Our target was a response regulatory domain-containing protein from Gemmatimonadota: MPTPDDDATRLAVLIISHDPLASALLGAAVEIAGHAPHFPQDGERVRVSLLRVRPRLVLVDCEHDEACSESFVGPSLMTGARILLFRSSRSRVPVKDFVSRLGLRTVELPSDSAFLMQQIRDSLAH

The starting binder was a nanobody: EVQLVESGGGVVQPGGSLRLSCVASRIDFGLLFMAWYRQTPGNQRDWLATIGIFGTKTYADSVKGRFTVSRDNAKNTVYLQMNSLRPEDTALYYCRDEVFKYWGQGTLVTVSS

Co-folded model of the target and the binder:
């Protein structure tokens, strides 16, 4: 049977990526970090996903144009959610100006699994 | 091509129990975050429960305490144990792969006295 403290410390984490393999790997990392992964539904705009899930942390793939945008990230921060951006080391998409302006953290993939889990835990702390 | 096939639906009296099964084929089940949804006529599919790759379970408030999701990776199967069923639980029940976004065809649950 699950222990009672799992419910008390488990936070919702919304994962937004067009790449199903990246979504699975990020979901696994969130689960191993002790938290609950959530994903956008079919055809759901990312703003709707945000309001439905009410996440404490949003993991955003920088290649996801709708989510990796100031128009999504700004309102997400206003809800009190933390943002952690992910970028493929092979990505040709330039880093957008709002990322540095808002002081957001970007983690490259592939990444050591322990480092990835620690970034998720650090983002959820405080 | 990925297939998700639900089974175990049927007619049950209020207060009864049912166990739904969903078998996945042609996909690496070990990479799937599996979920259960239900749908009544004229409405969108409502999320009920999700089970992660390592067994992390989450539930909608409407079913928490009554429904239990579980998985058996050796059988490529996810289950929904439904207890204390109510007439408002009458719906078509779907399993779903949250990562690759495939849907099953659904299994009907009818709760009536």
């Amino acid at each position: 049977m699950p222990t009672p403290d799992d419910d008390a410390t488990r936070l919702a984490v919304l994962i937004i990526s067009h790449d199903p393999l990246a979504s699975a790997l990020l979901g696994a990392a969130v689960e191993i970090a002790g938290h609950a992964p959530h994903f956008p539904q079919d055809g759901e705009r990312v703003r709707v996903s945000l309001l439905r899930v009410r996440p404490r942390l949003v993991l955003v793939d920088c290649e996801h144009d709708e989510a990796c945008s100031e128009s999504f990230v700004g309102p997400s921060l206003m809800t009190g959610a933390r943002i952690l951006l992910f970028r493929s080391s092979r990505s040709r998409v330039p880093v957008k100006d709002f990322v540095s302006r808002l002081g957001l953290r970007t983690v490259e993939l592939p990444s050591d699994s322990a480092f990835l889990m620690q970034q998720i835990r650090d983002s959820l702390a405080h | 091509e990925v297939q998700l096939v639900e089974s175990g639906g049927g007619v049950v009296q209020p207060g009864g129990s049912l166990r739904l099964s969903c078998v996945a084929s042609r996909i690496d089940f070990g990479l799937l975050f599996m979920a259960w949804y239900r749908q009544t006529p004229g409405n969108q599919r409502d999320w009920l429960a999700t089970i992660g790759i390592f067994g992390t379970k989450t539930y909608a408030d409407s079913v928490k305490g009554r429904f239990t999701v579980s998985r058996d990776n050796a059988k490529n199967t996810v289950y929904l144990q439904m207890n204390s069923l109510r007439p408002e639980d009458t719906a078509l029940y779907y399993c779903r792969d949250e990562v690759f976004k495939y849907w099953g065809q659904g299994t009907l649950v009818t709760v009536s006295s």

The site ran along a target helix carrying Pro20, Ala24, Gly27, Ala28 and Glu31, and across a neighbouring stretch from Ala36 to Asp42. The binder's CDR2 gathered around Glu31, while CDR3 reached Pro20, Phe39 and Asp42. Both chains are numbered sequentially. Every structure and effect on binding here was computed, not measured.

## Round 1

The V99S variant's affinity was estimated to be far lower than that of the parent sequence. The binder's Val99 had rested against the target's Pro20, Ala24 and Phe39. With serine, no reliable pose emerged, suggesting that a small polar group served this hydrophobic patch poorly.

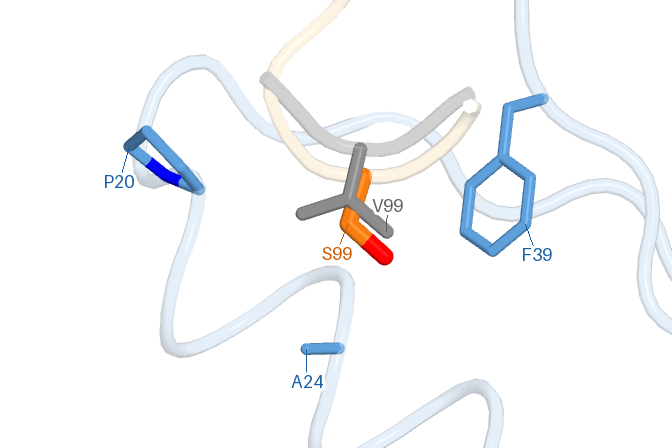
V99S beside target Pro20, Ala24 and Phe39, with the old side chain gray, the new one orange and target residues blue. Dashes in these pictures mark polar contacts in a single prediction; the text goes by what most predictions agree on, which may be fewer bonds.

## Round 2

I53Y/T56Y was predicted to impair binding severely. Both binder residues had made backbone hydrogen bonds to the target's Glu31, and Thr56 also bonded through its side chain and touched target Arg10. The variant could not be placed with confidence; either ring might have crowded CDR2.

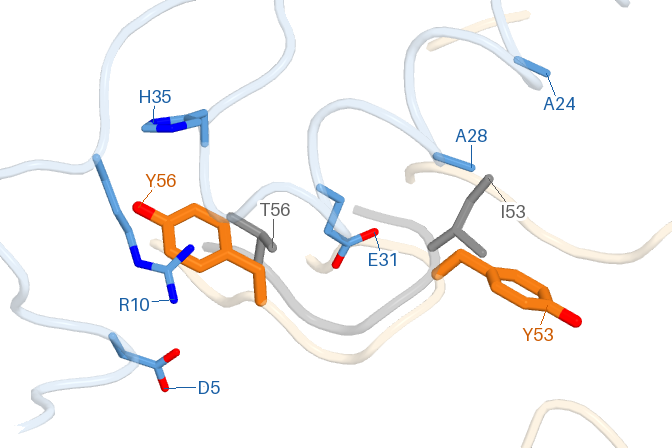
I53Y/T56Y near target Arg10, Ala24, Ala28 and Glu31.

## Round 3

In terms of predicted binding, T56E made the binder far inferior to the parent sequence, and left its pose uncertain. The change removed threonine's hydroxyl and brought a negative charge beside the target's Glu31, plausibly trading a hydrogen bond for repulsion.

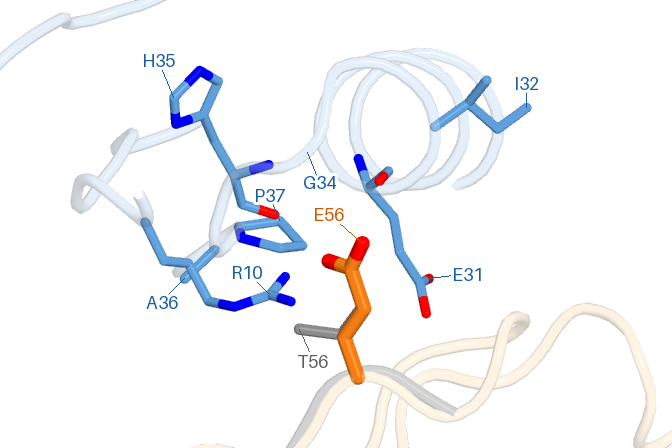
T56E laid onto the parent's pose, near target Arg10 and Glu31.

## Round 4

For F54W/F100I, estimated affinity fell sharply. The binder's Phe54 had covered target Ala28, Glu31 and Ile32, while Phe100 lay on Pro20. Without a dependable pose, we could not tell whether enlarging one ring or losing the other mattered more.

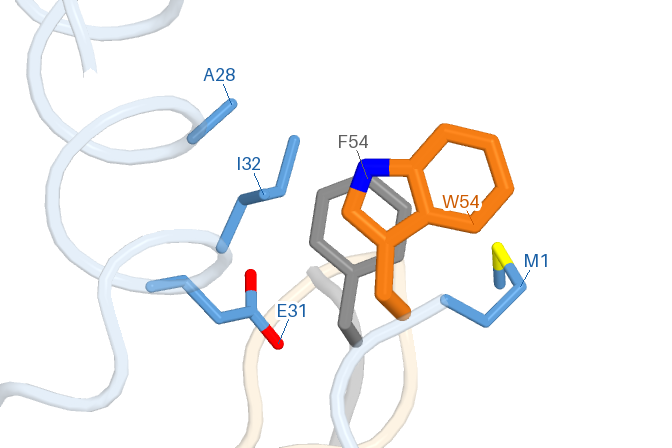
F54W near target Ala28, Glu31 and Ile32.

## Round 5

F33Y/I53L was predicted to improve binding, and became the parent sequence. In CDR1, Tyr33 kept phenylalanine's contacts with target Gly27, Pro37 and Phe39, reached Ala24, and added hydrogen bonds to Glu31 and the backbone of Gly27 and Ala28. Leu53 simply retained the backbone bond to Glu31. Nearby contacts shifted too: binder Leu31 met target Leu21, while Gly55 lost its bond to Glu31. The new hydroxyl was a tempting explanation, but neither change was tested alone.

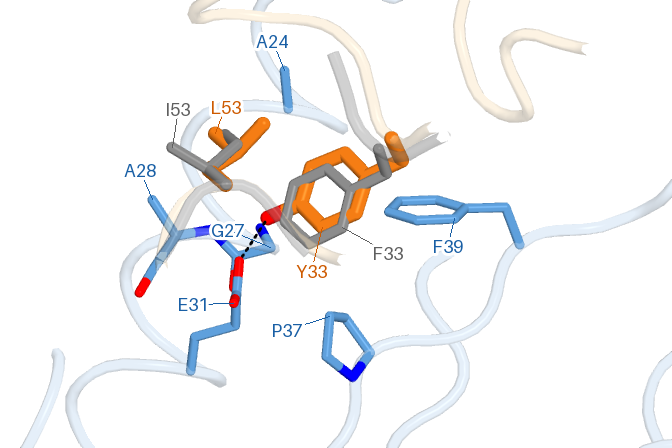
F33Y/I53L among target Ala24, Gly27, Ala28, Glu31, Pro37 and Phe39.

## Round 6

Y33L/F54I/G55H left a binder expected to be much poorer, with no convincing pose. It removed both rings lying against the target helix and replaced a glycine at the edge of Glu31 with a bulky residue. Any of these could have contributed.

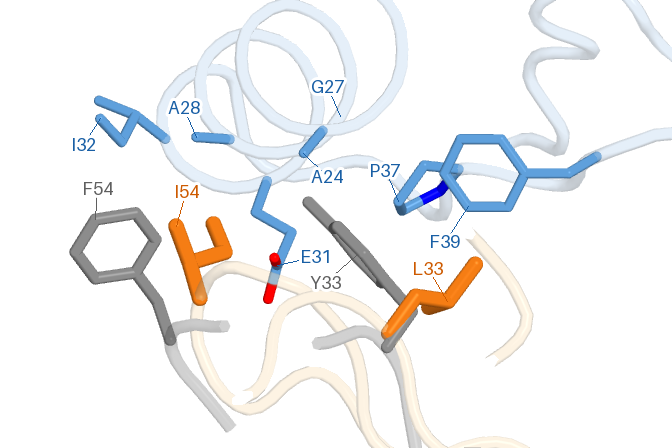
Y33L/F54I laid onto the parent's pose, near target Gly27, Glu31, Ile32 and Phe39.

## Round 7

The K57E/K101V variant's affinity was estimated to be below the parent's. Binder position 57 lost its backbone hydrogen bond to target Arg10, and the new glutamate only grazed that arginine despite their opposite charges. Val101 still touched target Asp42 but lacked lysine's bond to the Pro40 backbone. Either loss might have mattered.

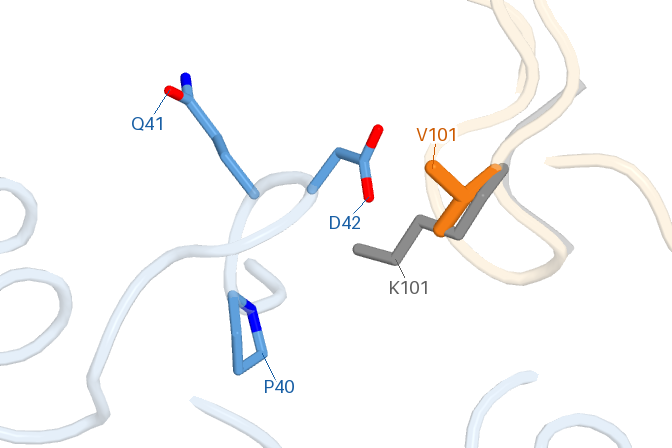
K101V beside target Pro40, Gln41 and Asp42.

## Round 8

Y33W was predicted to weaken binding. Tryptophan covered much the same target surface and still hydrogen-bonded to Glu31, but the bonds to the Gly27 and Ala28 backbone disappeared, as did binder Leu31's contact with target Leu21. Tyrosine's hydroxyl seemed to suit this helix better than a larger ring did.

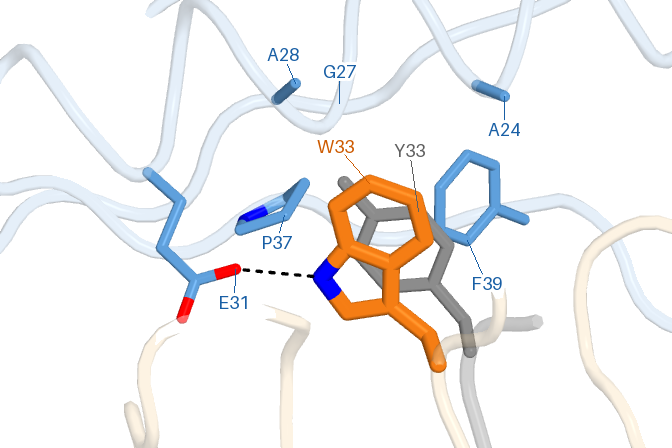
Y33W against target Gly27, Ala28, Glu31, Pro37 and Phe39.

## Round 9

In modelled binding, L31I/L53H/T56Y put the binder far behind the parent sequence. It altered the leucine touching target Leu21 and two residues bonded to Glu31, and yielded no trustworthy pose. T56Y was shared with round 2, which made it suspect without isolating it.

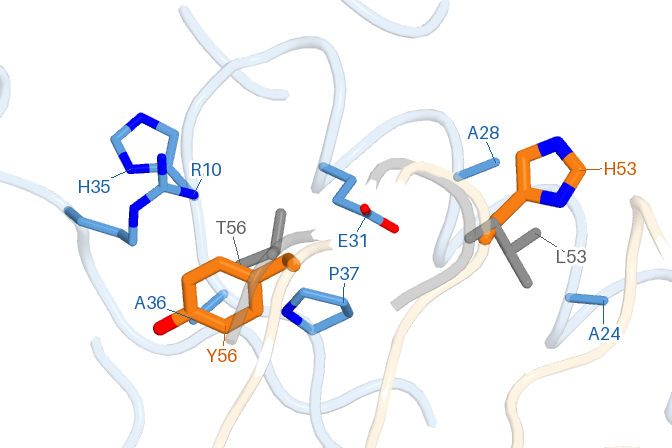
L53H/T56Y near target Arg10, Ala28, Glu31 and Ala36.

## Round 10

With Y33L alone, estimated affinity dropped far below the parent's, and the pose was unresolved. Leucine offered neither a hydroxyl for the target helix nor a flat face for Pro37 and Phe39. Since phenylalanine and tryptophan had both supported a pose, the aromatic ring appeared important.

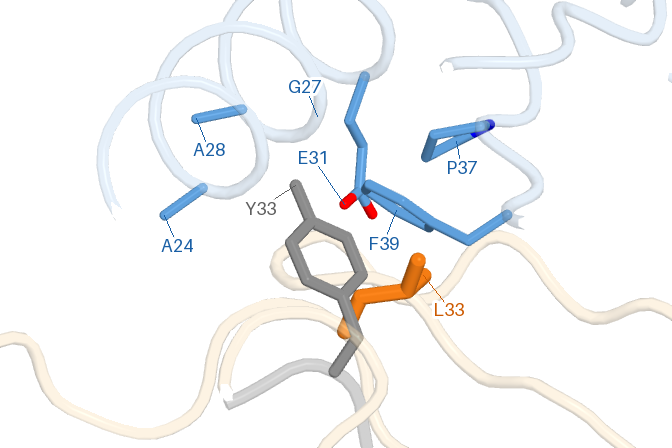
Y33L near target Gly27, Glu31, Pro37 and Phe39.

## Round 11

G52R was expected to do great harm to binding. The binder's Gly52 had only brushed target Glu31, and although arginine could in principle pair with that acid, no credible pose was found. The loop may have needed glycine's small size or flexibility.

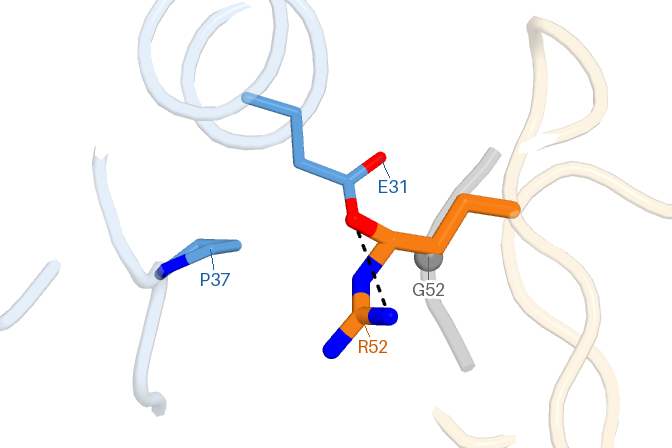
G52R near target Glu31 and Pro37.

## Round 12

In terms of predicted binding, L53R made the binder superior to the parent sequence, and was carried forward. Arg53 kept the backbone bond to target Glu31, and also lay against Ala24 and hydrogen-bonded to its backbone. Binder Gly55 regained its bond to Glu31, although Leu31 and Tyr33 slipped off target Leu21 and Ala24, respectively. A long side chain with a polar tip apparently reached helix backbone that leucine could not bond to.

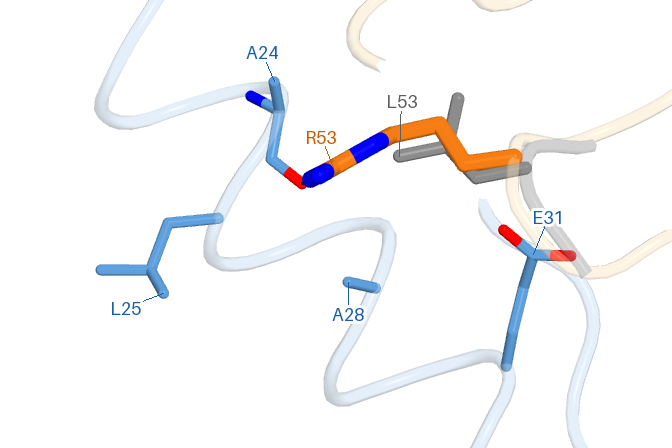
L53R beside target Ala24, Ala28 and Glu31.

## Round 13

The R53I/F54Y variant's affinity was estimated to be lower than the parent's. Ile53 still touched target Ala24 but lost the hydrogen bond there, a possible reason for the decline. Tyr54 reproduced phenylalanine's contacts with target Ala28, Glu31 and Ile32, with no new bond from its hydroxyl.

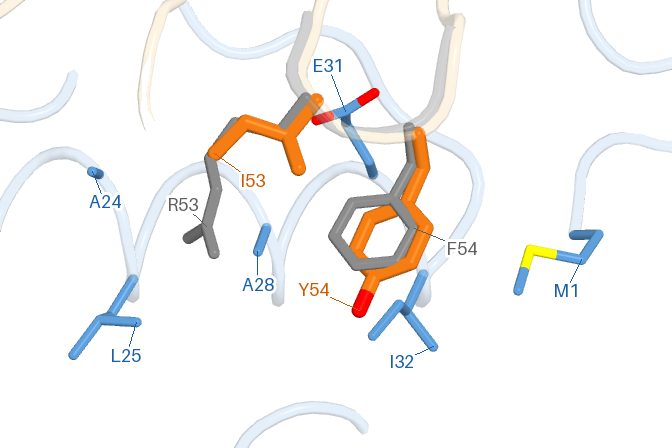
R53I/F54Y near target Ala24, Ala28, Glu31 and Ile32.

## Round 14

R53I/F54Y/R96Q was predicted to strengthen binding, and became the parent sequence. Ile53 lost arginine's hold on target Ala24, Tyr54 matched the old ring's contacts, and Gln96 gave up a salt bridge to target Asp42, now scarcely reaching it. Only R96Q separated this variant from round 13, so it made the difference in this background. The contacts did not explain why.

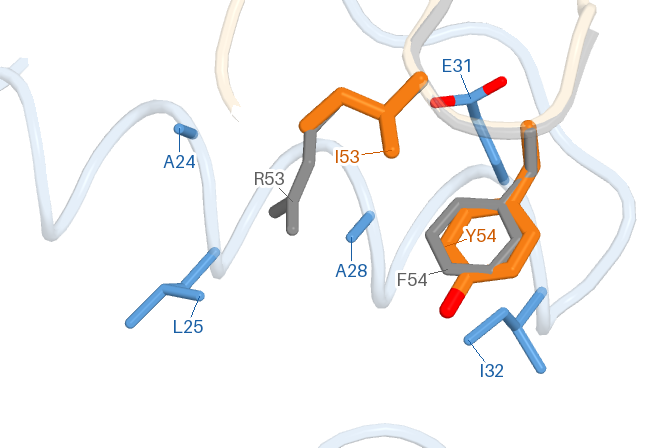
R53I/F54Y in this variant, near target Ala24, Ala28, Glu31 and Ile32.

## Round 15

Y33M/T56K/E98I produced a binder computed to be far weaker, and its placement was unreliable. The binder's Glu98 had only skirted target Phe39 and Pro40, whereas Tyr33 and Thr56 had both hydrogen-bonded to Glu31. Their replacement seemed the likelier cause, though the effects were entangled.

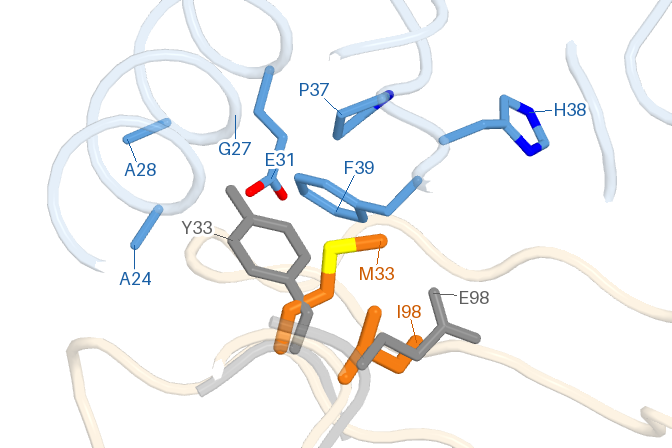
Y33M/E98I laid onto the parent's pose, near target Gly27, Glu31, Pro37 and Phe39.

## Round 16

For T56K alone, estimated affinity was far below the parent's, again without a settled pose. Thr56 had nestled among target Arg10, Glu31 and Ala36. Since lysine fared as badly as glutamate had, charge repulsion from Glu31 could not explain both; a short side chain with a well-placed hydroxyl seemed to be what counted.

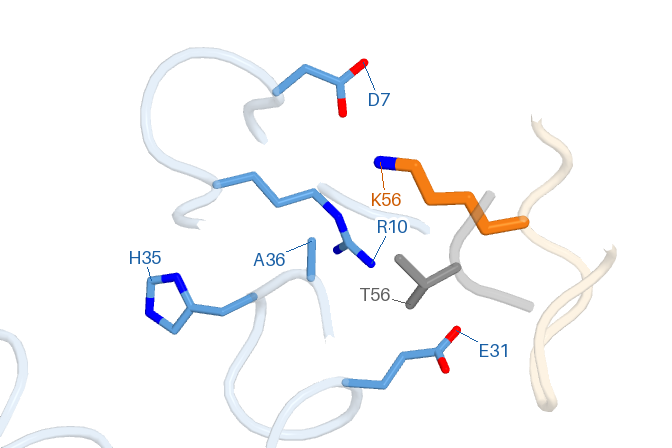
T56K near target Arg10, Glu31 and Ala36.

## The design and the site

The best design came from round 14: EVQLVESGGGVVQPGGSLRLSCVASRIDFGLLYMAWYRQTPGNQRDWLATIGIYGTKTYADSVKGRFTVSRDNAKNTVYLQMNSLRPEDTALYYCQDEVFKYWGQGTLVTVSS

It differed from the start by F33Y/F54Y/R96Q, position 53 having returned to isoleucine. Its predicted binding was far better, with a confidently modelled interface.

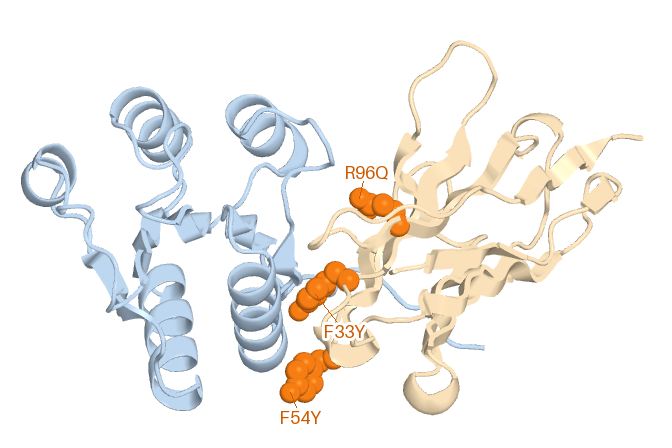
The final complex, with the target pale blue, the binder pale orange and side chains differing from the start as orange spheres.

The predictions favored a binder organized around the target's Glu31, held by the backbone of binder residues 53 to 56 and the side chains of Tyr33 and Thr56. Position 33 wanted an aromatic ring against target Gly27, Pro37 and Phe39, with tyrosine preferred to tryptophan or leucine. Position 54 accommodated phenylalanine or tyrosine over target Ala28 and Ile32, and position 53 accepted isoleucine, leucine or arginine, with arginine ahead of leucine.

In CDR3, the predictions favored hydrophobic Val99 against target Pro20 and Phe39, with Phe100 alongside. Binder Lys101 and framework Trp103 stayed in contact with target Asp42, while the salt bridge from position 96 was dispensable. The changes to avoid were serine at 99, arginine in place of Gly52, and long charged side chains at 56, even where a complementary charge on the target looked inviting.